The binder covered a patch on the target's beta sheet, formed by a strand near the N-terminus, a nearby hairpin and the edge of a helix. The target was a GNAT-family acetyltransferase from Iodobacter, and the binder was a 64-residue minibinder.

Target sequence: MNENTVHIVEAILADAQIIHKMQLESFKDLLGRYQDFELSPGAEPIDRFIARMTQANSTYFLIYFGTVLAGAIRIQKNIKEEVCRISPVFILPEYRNKGISQKVFEIIERKYKPRNGWQLDTILEEAGNCYLYEKLGYKKTGKIDFIKDGMHIVRYQKNA

Starting binder: MSEYEISDEDLERFFELYAKLRKEGALTKEEADEILSIINKYPEIFEKNRGNFGPLYDGKIKIK

Computed backbone of the complex, before any changes:
């Protein structure tokens, strides 16, 4: 087994369609469970995705597992607050539970070094995802947004 | 089914060159020879995954 199996590559505009396709596939099950059509990355139209991709201080990376394209991560830099936000990160369903997200977080944390750390939002009721972020050193901030019965968005922070 | 494994060194170097190609749109002749050498060392792996590396296969590597 290769020690450095996971690599990221900065996305270019020509990648928009493949990243969007992977995003829709990766969030399909969550969209089915929560039916949060206004909020879910699994329901994002391509034109809104491209606008997000081309924002200043917004960078997508392709995630490779060996030679397989396995997902993507988007990093937003808030220059004024000196914090980076991850929104979103996703791995295609067939490549989950292989430690890929953990390695990606290690890579991006070495690559960026925001003075005031990292933020992300996730569904509170998805206990597995919450456990992953807590294992990676993220802590709930106390910010919780009610979306609908059985669905809240919780904010995590990891300090520098 | 038989699995071929790319060495850590070759995989790291491949992604170094591939990332440069994507960002800059071209490689030097030496860099292009090198990435193709890596690809040709593992032909079954890269052929199986060719769709993941479109710029290498569809547009021919531009030389800067």
């Amino acid at each position: 087994m290769n020690e450095n199996t996971v690599h990221i590559v900065e996305a270019i505009l020509a990648d928009a369609q493949i990243i969007h396709k992977m995003q829709l596939e990766s969030f399909k099950d969550l969209l089915g469970r929560y039916q949060d059509f206004e909020l879910s990355p699994g329901a994002e139209p391509i034109d809104r995705f491209i606008a997000r991709m081309t924002q200043a201080n917004s960078t997508y990376f392709l995630i490779y597992f060996g030679t397989v394209l396995a997902g993507a991560i988007r990093i937003q830099k808030n220059i004024k607050e000196e914090v980076c936000r991850i929104s979103p990160v996703f791995i295609l369903p067939e490549y989950r539970n292989k430690g890929i997200s953990q390695k990606v977080f290690e890579i991006i944390e070495r690559k960026y070094k925001p003075r005031n750390g990292w933020q992300l939002d996730t569904i509170l009721e998805e206990a597995g995802n919450c456990y992953l972020y807590e294992k990676l050193g993220y802590k709930k901030t106390g910010k919780i947004d009610f979306i609908k019965d059985g669905m809240h968005i919780v904010r995590y922070q990891k300090n520098a | 089914m038989s699995e071929y494994e790319i060495s850590d060194e070759d995989l790291e170097r491949f992604f170094e060159l591939y990332a440069k190609l994507r960002k800059e749109g071209a490689l030097t002749k030496e860099e292009a020879d090198e990435i193709l050498s890596i690809i040709n060392k593992y032909p079954e792996i890269f052929e199986k995954n060719r769709g993941n590396f479109g710029p290498l296969y569809d547009g021919k590597i531009k030389i800067k």

All structures and effects came from computation, and none from experiment. Every mutation was in the binder, and each mutant was built from and compared with the best design so far, the incumbent.

## Mutant 1

The first mutant combined E5I, E12T, Y18L and F53M. Loop residue E5 had no steady contact. In helix 1, E12 hydrogen-bonded to target H7 and Y18 grazed target V9 and Y64, while F53, in a loop, lay against target Y64 and T67.

The variant showed greatly reduced predicted binding. T12 kept the hydrogen bond and I5 reached target M1, but L18 touched nothing steadily. M53 traded packing on target Y64 for a backbone hydrogen bond, and binder N52 rearranged its bonds. Removing two aromatic rings may have loosened the fit.

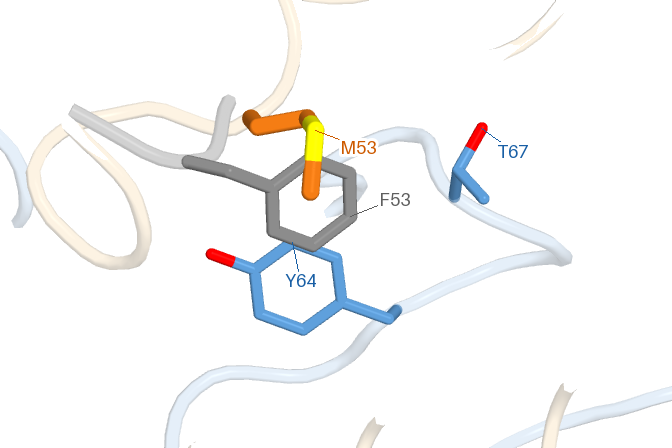
F53M beside target Y64 and T67, with the old binder laid onto the new pose, the old side chain gray, the new one orange and target residues blue. In every panel, a dashed line is a polar contact in that particular model; a bond that most other predictions lack is treated as absent in the text.

## Mutant 2

E3K changed a loop residue without contacts. R22H changed a helix 1 arginine that rested on target V9 and formed a salt bridge with target D15.

With these mutations, predicted affinity climbed, and both were carried forward. H22 hydrogen-bonded to target D15 and packed against it, V9 and I12. Binder A19 and K23 also reached target V9 and E10, respectively. The compact ring probably let the helix settle closer, although an indirect effect of K3, which touched nothing, remained possible.

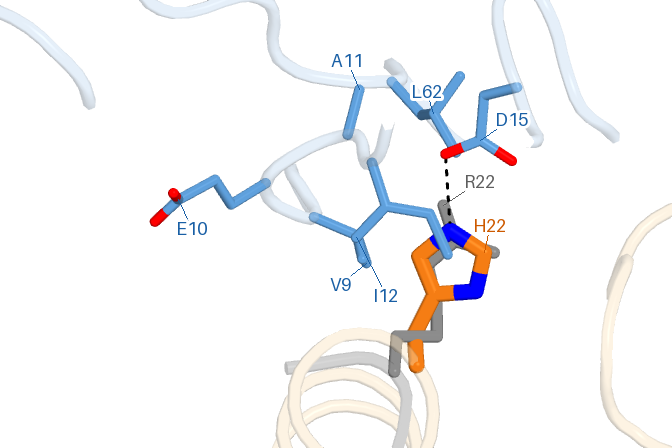
R22H near target V9, I12 and D15.

## Mutant 3

Next came E12P, F15R, A19V and N52R. E12 bonded to target H7, F15 nestled among target H7, V9 and Y64, and A19 touched target V9. N52, in helix 3, hydrogen-bonded to target Y64 and T67.

This variant was predicted to bind far less strongly than the incumbent, and it could not be placed reliably. A proline within a helix and a charge on a hydrophobic patch were both plausible causes.

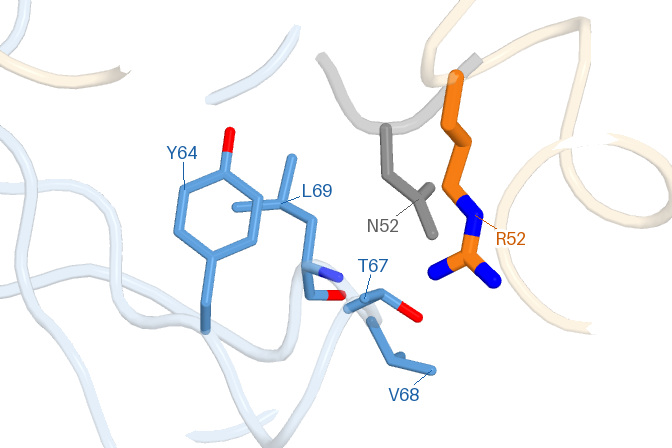
N52R on the earlier pose, near target Y64, T67, V68 and L69.

## Mutant 4

E5K and A26E altered loop residues without steady contacts, while E12D shortened the side chain bonded to target H7.

The variant showed essentially unchanged predicted binding, so the incumbent stayed. D12 kept the bond and E26 touched nothing. K5 met target M1 and N2, but contacts with a chain end, which is often mobile, may be worth little.

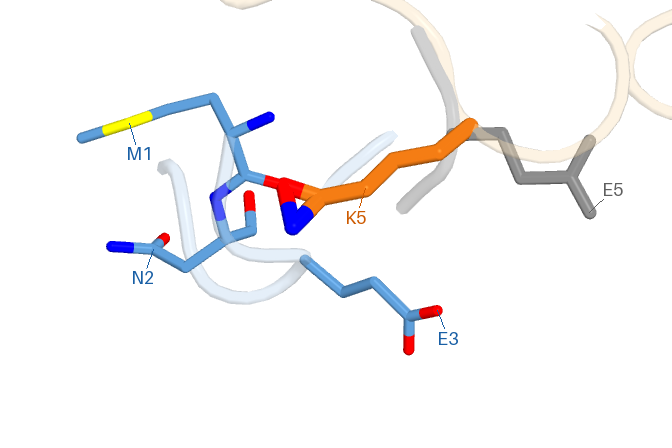
E5K near target M1, N2 and E3.

## Mutant 5

Y4I, in a loop clear of the target, accompanied F15L, N52L and F53Y. F15 and F53 both pressed on target Y64, and N52 bonded to the hairpin.

Modelled affinity fell steeply, and no dependable pose emerged. Leucine offers neither the flat face of F15 nor the polar amide of N52, so either loss could have mattered.

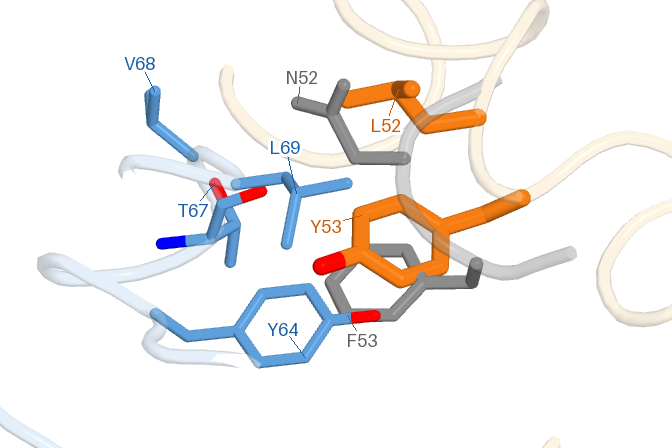
N52L and F53Y on the earlier pose, near target Y64, T67 and L69.

## Mutant 6

D8P, E12D and Y57F were tried together. D8, at the start of helix 1, touched target N4, E12 bonded to target H7, and loop residue Y57 had no contact.

The mutant was predicted to bind more strongly and became the incumbent. D12 now hydrogen-bonded to both target N4 and H7, P8 only brushed target N2 and N4, and F57 remained clear. E12D had brought no gain in mutant 4, so context probably mattered. Proline suits a helix's first turn and may have helped position D12.

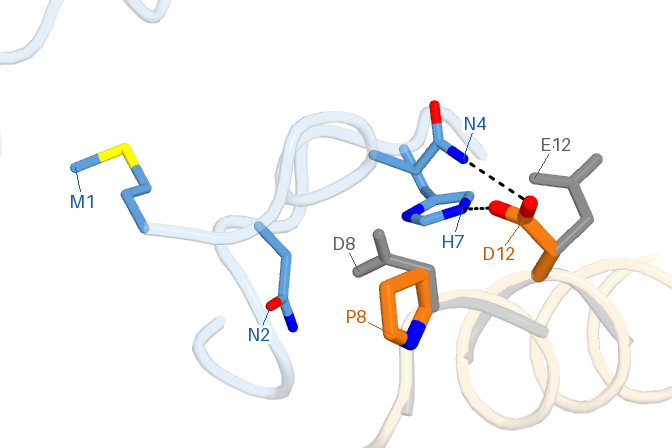
D8P and E12D near target N2, N4 and H7.

## Mutant 7

E5K, at a position with no contact, was paired with Y18F, which removed the hydroxyl from a ring resting on target V9.

Predicted binding was about unchanged, and neither mutation was kept. K5 found no partner, while F18 touched target V9 and Y64. The hydroxyl appeared dispensable.

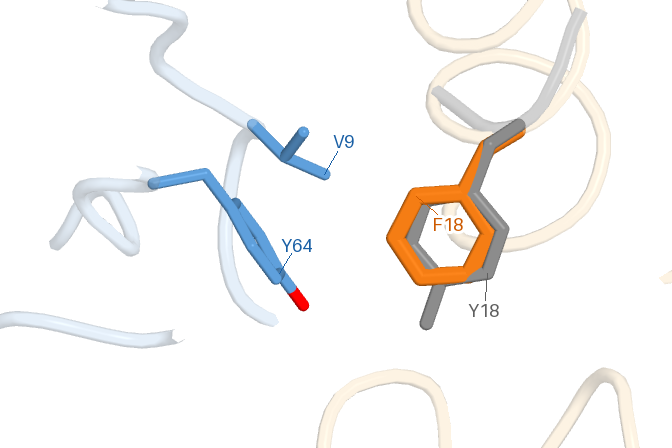
Y18F beside target V9 and Y64.

## Mutant 8

This mutant carried E5K, H22R, K23E and A26K. E5 and A26 had no contacts, H22 touched target V9, I12 and D15, and K23 formed a salt bridge with target E10.

Predicted affinity dropped. R22 paired with target D15 but no longer packed on I12, and binder A19 lost its contact. E23 put a negative charge beside target E10, likely replacing attraction with repulsion.

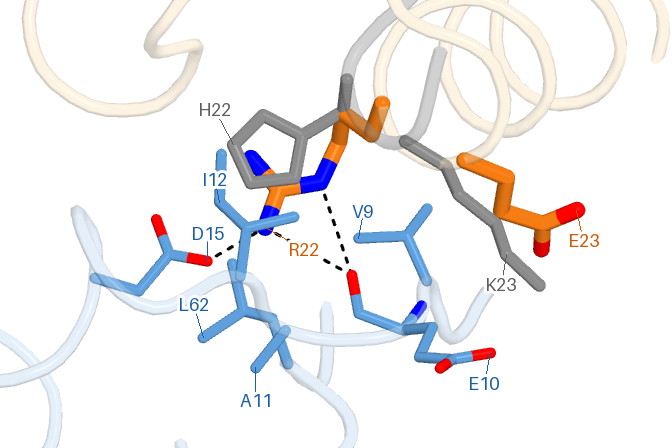
H22R and K23E near target V9, E10, I12 and D15.

## Mutant 9

H22R, at the position facing target V9, I12 and D15, returned with S7P and N49Q. Loop residue S7 had no contact, while N49, in helix 3, hydrogen-bonded to target T67.

The variant was computed to bind less strongly than the incumbent. The longer Q49 touched target T67 and V68 but lost the hydrogen bond. R22 formed its salt bridge, yet binder K23 no longer packed on target E10. As in mutant 8, arginine may have fitted less snugly than histidine.

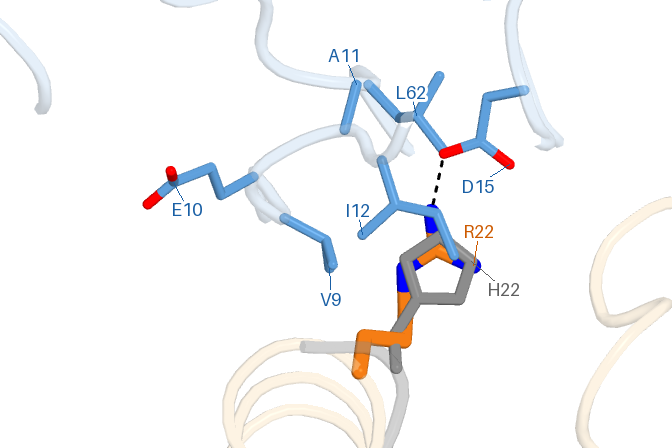
H22R near target V9, E10, I12 and D15.

## Mutant 10

D12L, F15L, K23H and N49S all altered contact residues. D12 bonded to target N4 and H7, F15 covered target H7, V9 and Y64, K23 paired with target E10, and N49 bonded to target T67.

The variant showed sharply reduced predicted binding and had no trustworthy pose. With so many anchors changed, the loss could not be assigned to one.

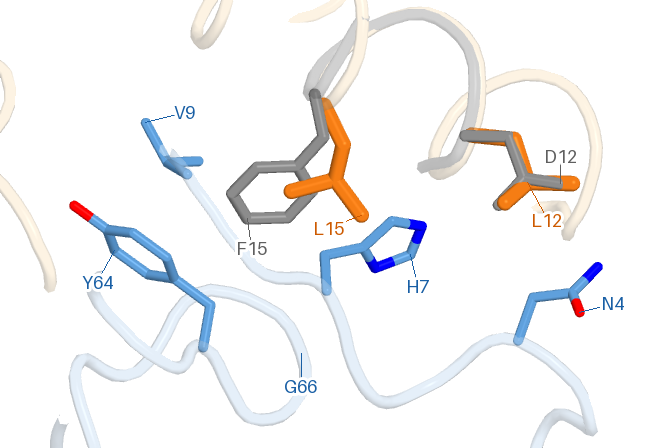
F15L and D12L on the earlier pose, near target N4, H7, V9 and Y64.

## Mutant 11

I6H changed a loop residue that skimmed target T67, and Y18F again changed the ring on target V9.

Modelled affinity plunged, leaving the binding position uncertain. Since Y18F had been tolerated in mutant 7, I6H was the likelier cause. Its faint contact explained little, but the isoleucine may have supported the binder's own fold.

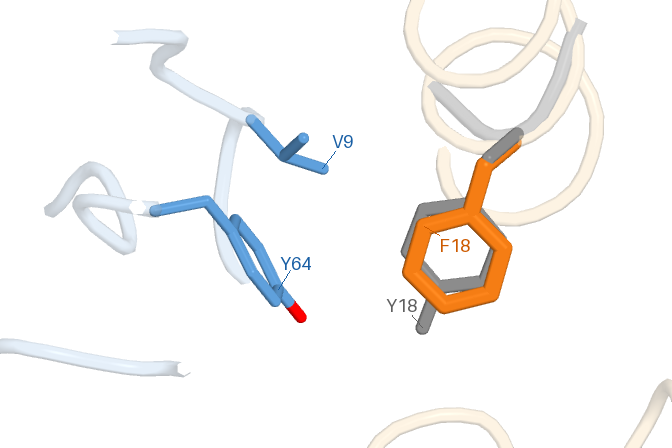
Y18F on the earlier pose, beside target V9 and Y64.

## Mutant 12

E5S, at a position without contacts, joined N49D and F53R. N49 bonded to target T67, and F53 lay on target Y64 and T67.

This mutant was predicted to bind much less strongly and could not be positioned with confidence. Two new charges against an uncharged hairpin were probably costly to bury.

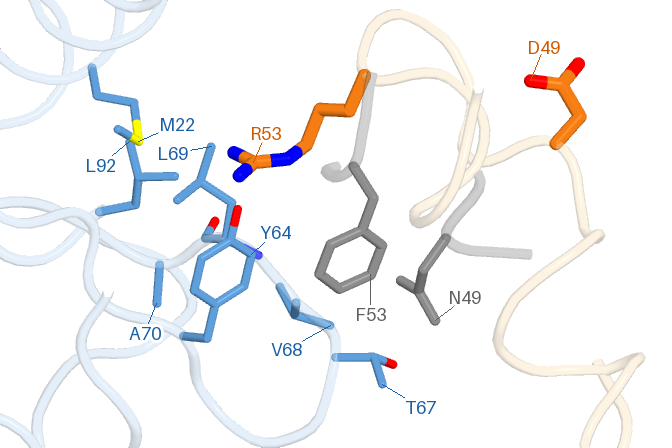
F53R and N49D on the earlier pose, near target Y64, T67 and L69.

## Mutant 13

S2K, Y4K, P55E and I61L all changed loop residues with no steady target contact.

The variant showed improved predicted binding, and all four were retained. None of the new side chains touched the target. Binder L11 gained a contact with target T5, while binder N52 lost those with target Y64 and L69. These shifts did not explain the gain, which may have come from the binder's conformation or charge distribution.

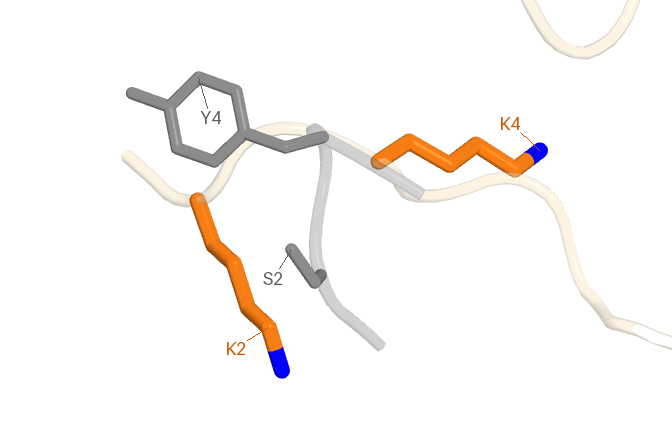
Y4K and S2K, with the old binder laid onto the new pose and no target residue close enough to draw.

## Mutant 14

Y18F, facing target V9, was combined with K23F, which replaced the lysine paired with target E10.

Predicted affinity fell a long way. F18 still lay on target V9, and F23 touched target E10 but could not form a salt bridge. Binder L11 also lost target T5. Given the earlier tolerance of Y18F, the missing charge pair was the likelier explanation.

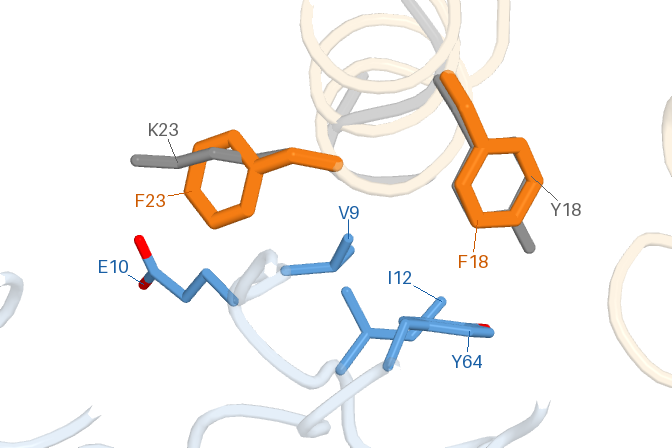
K23F and Y18F near target V9, E10 and Y64.

## Mutant 15

P8Y and Y18V both altered helix 1, where P8 grazed target N4 and Y18 rested on target V9.

The variant was expected to bind far less strongly, and no reliable pose was found. Valine is short and favors helices poorly, while losing the proline may have disturbed the helix's start.

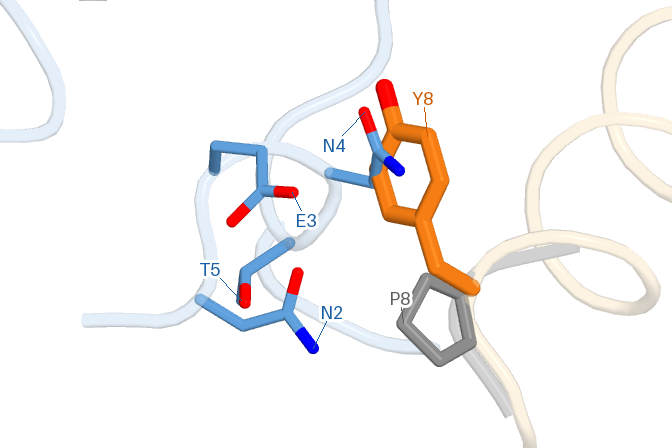
P8Y on the earlier pose, near target N2, E3, N4 and T5.

## Mutant 16

D12H replaced the hydrogen-bond partner of target N4 and H7. F15Y added a hydroxyl to the ring among target H7, V9 and Y64.

Predicted binding was greatly reduced. Y15 kept those contacts and even bonded to the backbone of target G66, but H12 lost both hydrogen bonds and only grazed target H7. That loss probably outweighed the new bond, though the hydroxyl was not tested alone.

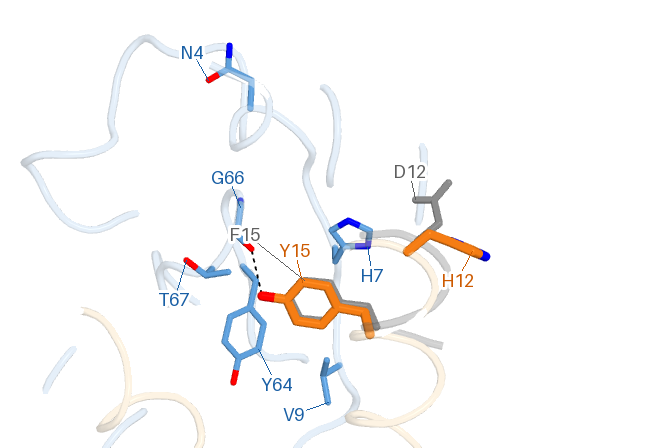
F15Y and D12H near target N4, H7, Y64 and G66.

## Mutant 17

D12H, again replacing the partner of target N4 and H7, came with F15M, which altered the ring covering target H7, V9 and Y64.

Computed affinity dropped heavily, this time without a credible pose. A flexible methionine may have failed to hold the placement that an aromatic ring had preserved in mutant 16.

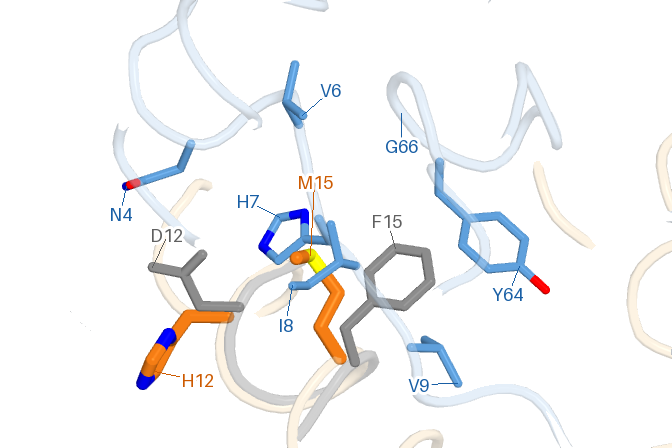
F15M and D12H on the earlier pose, near target N4, H7, V9 and Y64.

## Mutant 18

Y18R replaced the ring on target V9, and N52Y replaced the residue bonded to the backbone of target T67.

The mutant was predicted to bind far less strongly, with its placement unresolved. Arginine likely suited the nonpolar valine poorly, and tyrosine may have crowded the hairpin.

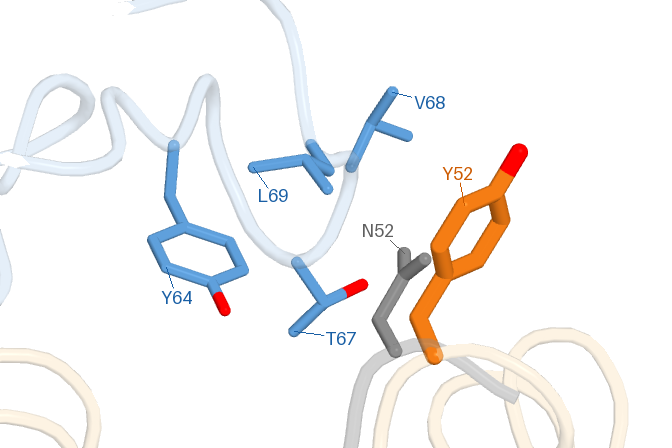
N52Y on the earlier pose, near target Y64, T67, V68 and L69.

## Mutant 19

H22Y and F53Y each introduced a tyrosine. H22 sat among target V9, I12 and D15, and F53 lay on target Y64 and T67.

The variant showed much weaker predicted binding and gave no convincing pose. Either site may have lacked room for the larger side chain.

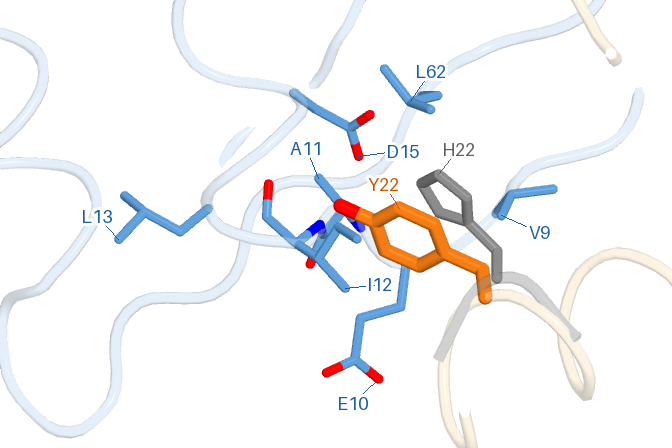
H22Y on the earlier pose, near target V9, I12 and D15.

## What the target wanted

Mutant 13 was the best design overall, with a confidently modelled interface and far better predicted binding than the start. It carried S2K, E3K, Y4K, D8P, E12D, R22H, P55E, Y57F and I61L.

Final binder: MKKKEISPEDLDRFFELYAKLHKEGALTKEEADEILSIINKYPEIFEKNRGNFGELFDGKLKIK

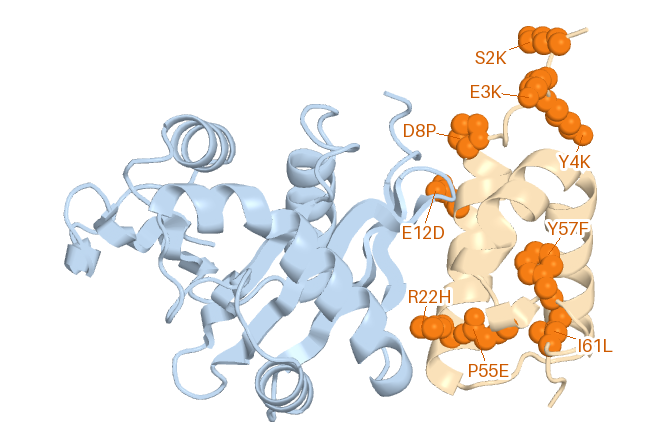
The final complex, with the target pale blue, the binder pale orange and side chains that differ from the start as orange spheres.

The predictions favored a nonpolar center on helix 1, with L11 against target T5, H7 and G66, F15 over target H7, V9 and Y64, and an aromatic residue at 18 beside the small A19 on target V9. Polar anchors flanked it: a short acid at 12 for target N4 and H7, histidine at 22 for target D15, and a positive charge at 23 for target E10.

At the hairpin, the favored arrangement surrounded target T67 with hydrophobic I45, F46 and F53 and the short, neutral hydrogen-bonding amides of N49 and N52. Because mutations came in groups, these preferences were inferences. On that basis, the predictions argued against placing charges on the nonpolar center or the hairpin, removing the rings at 15, 18 or 53, enlarging residues 12, 22 or 52, making I6 polar, and giving up the salt bridge to target E10.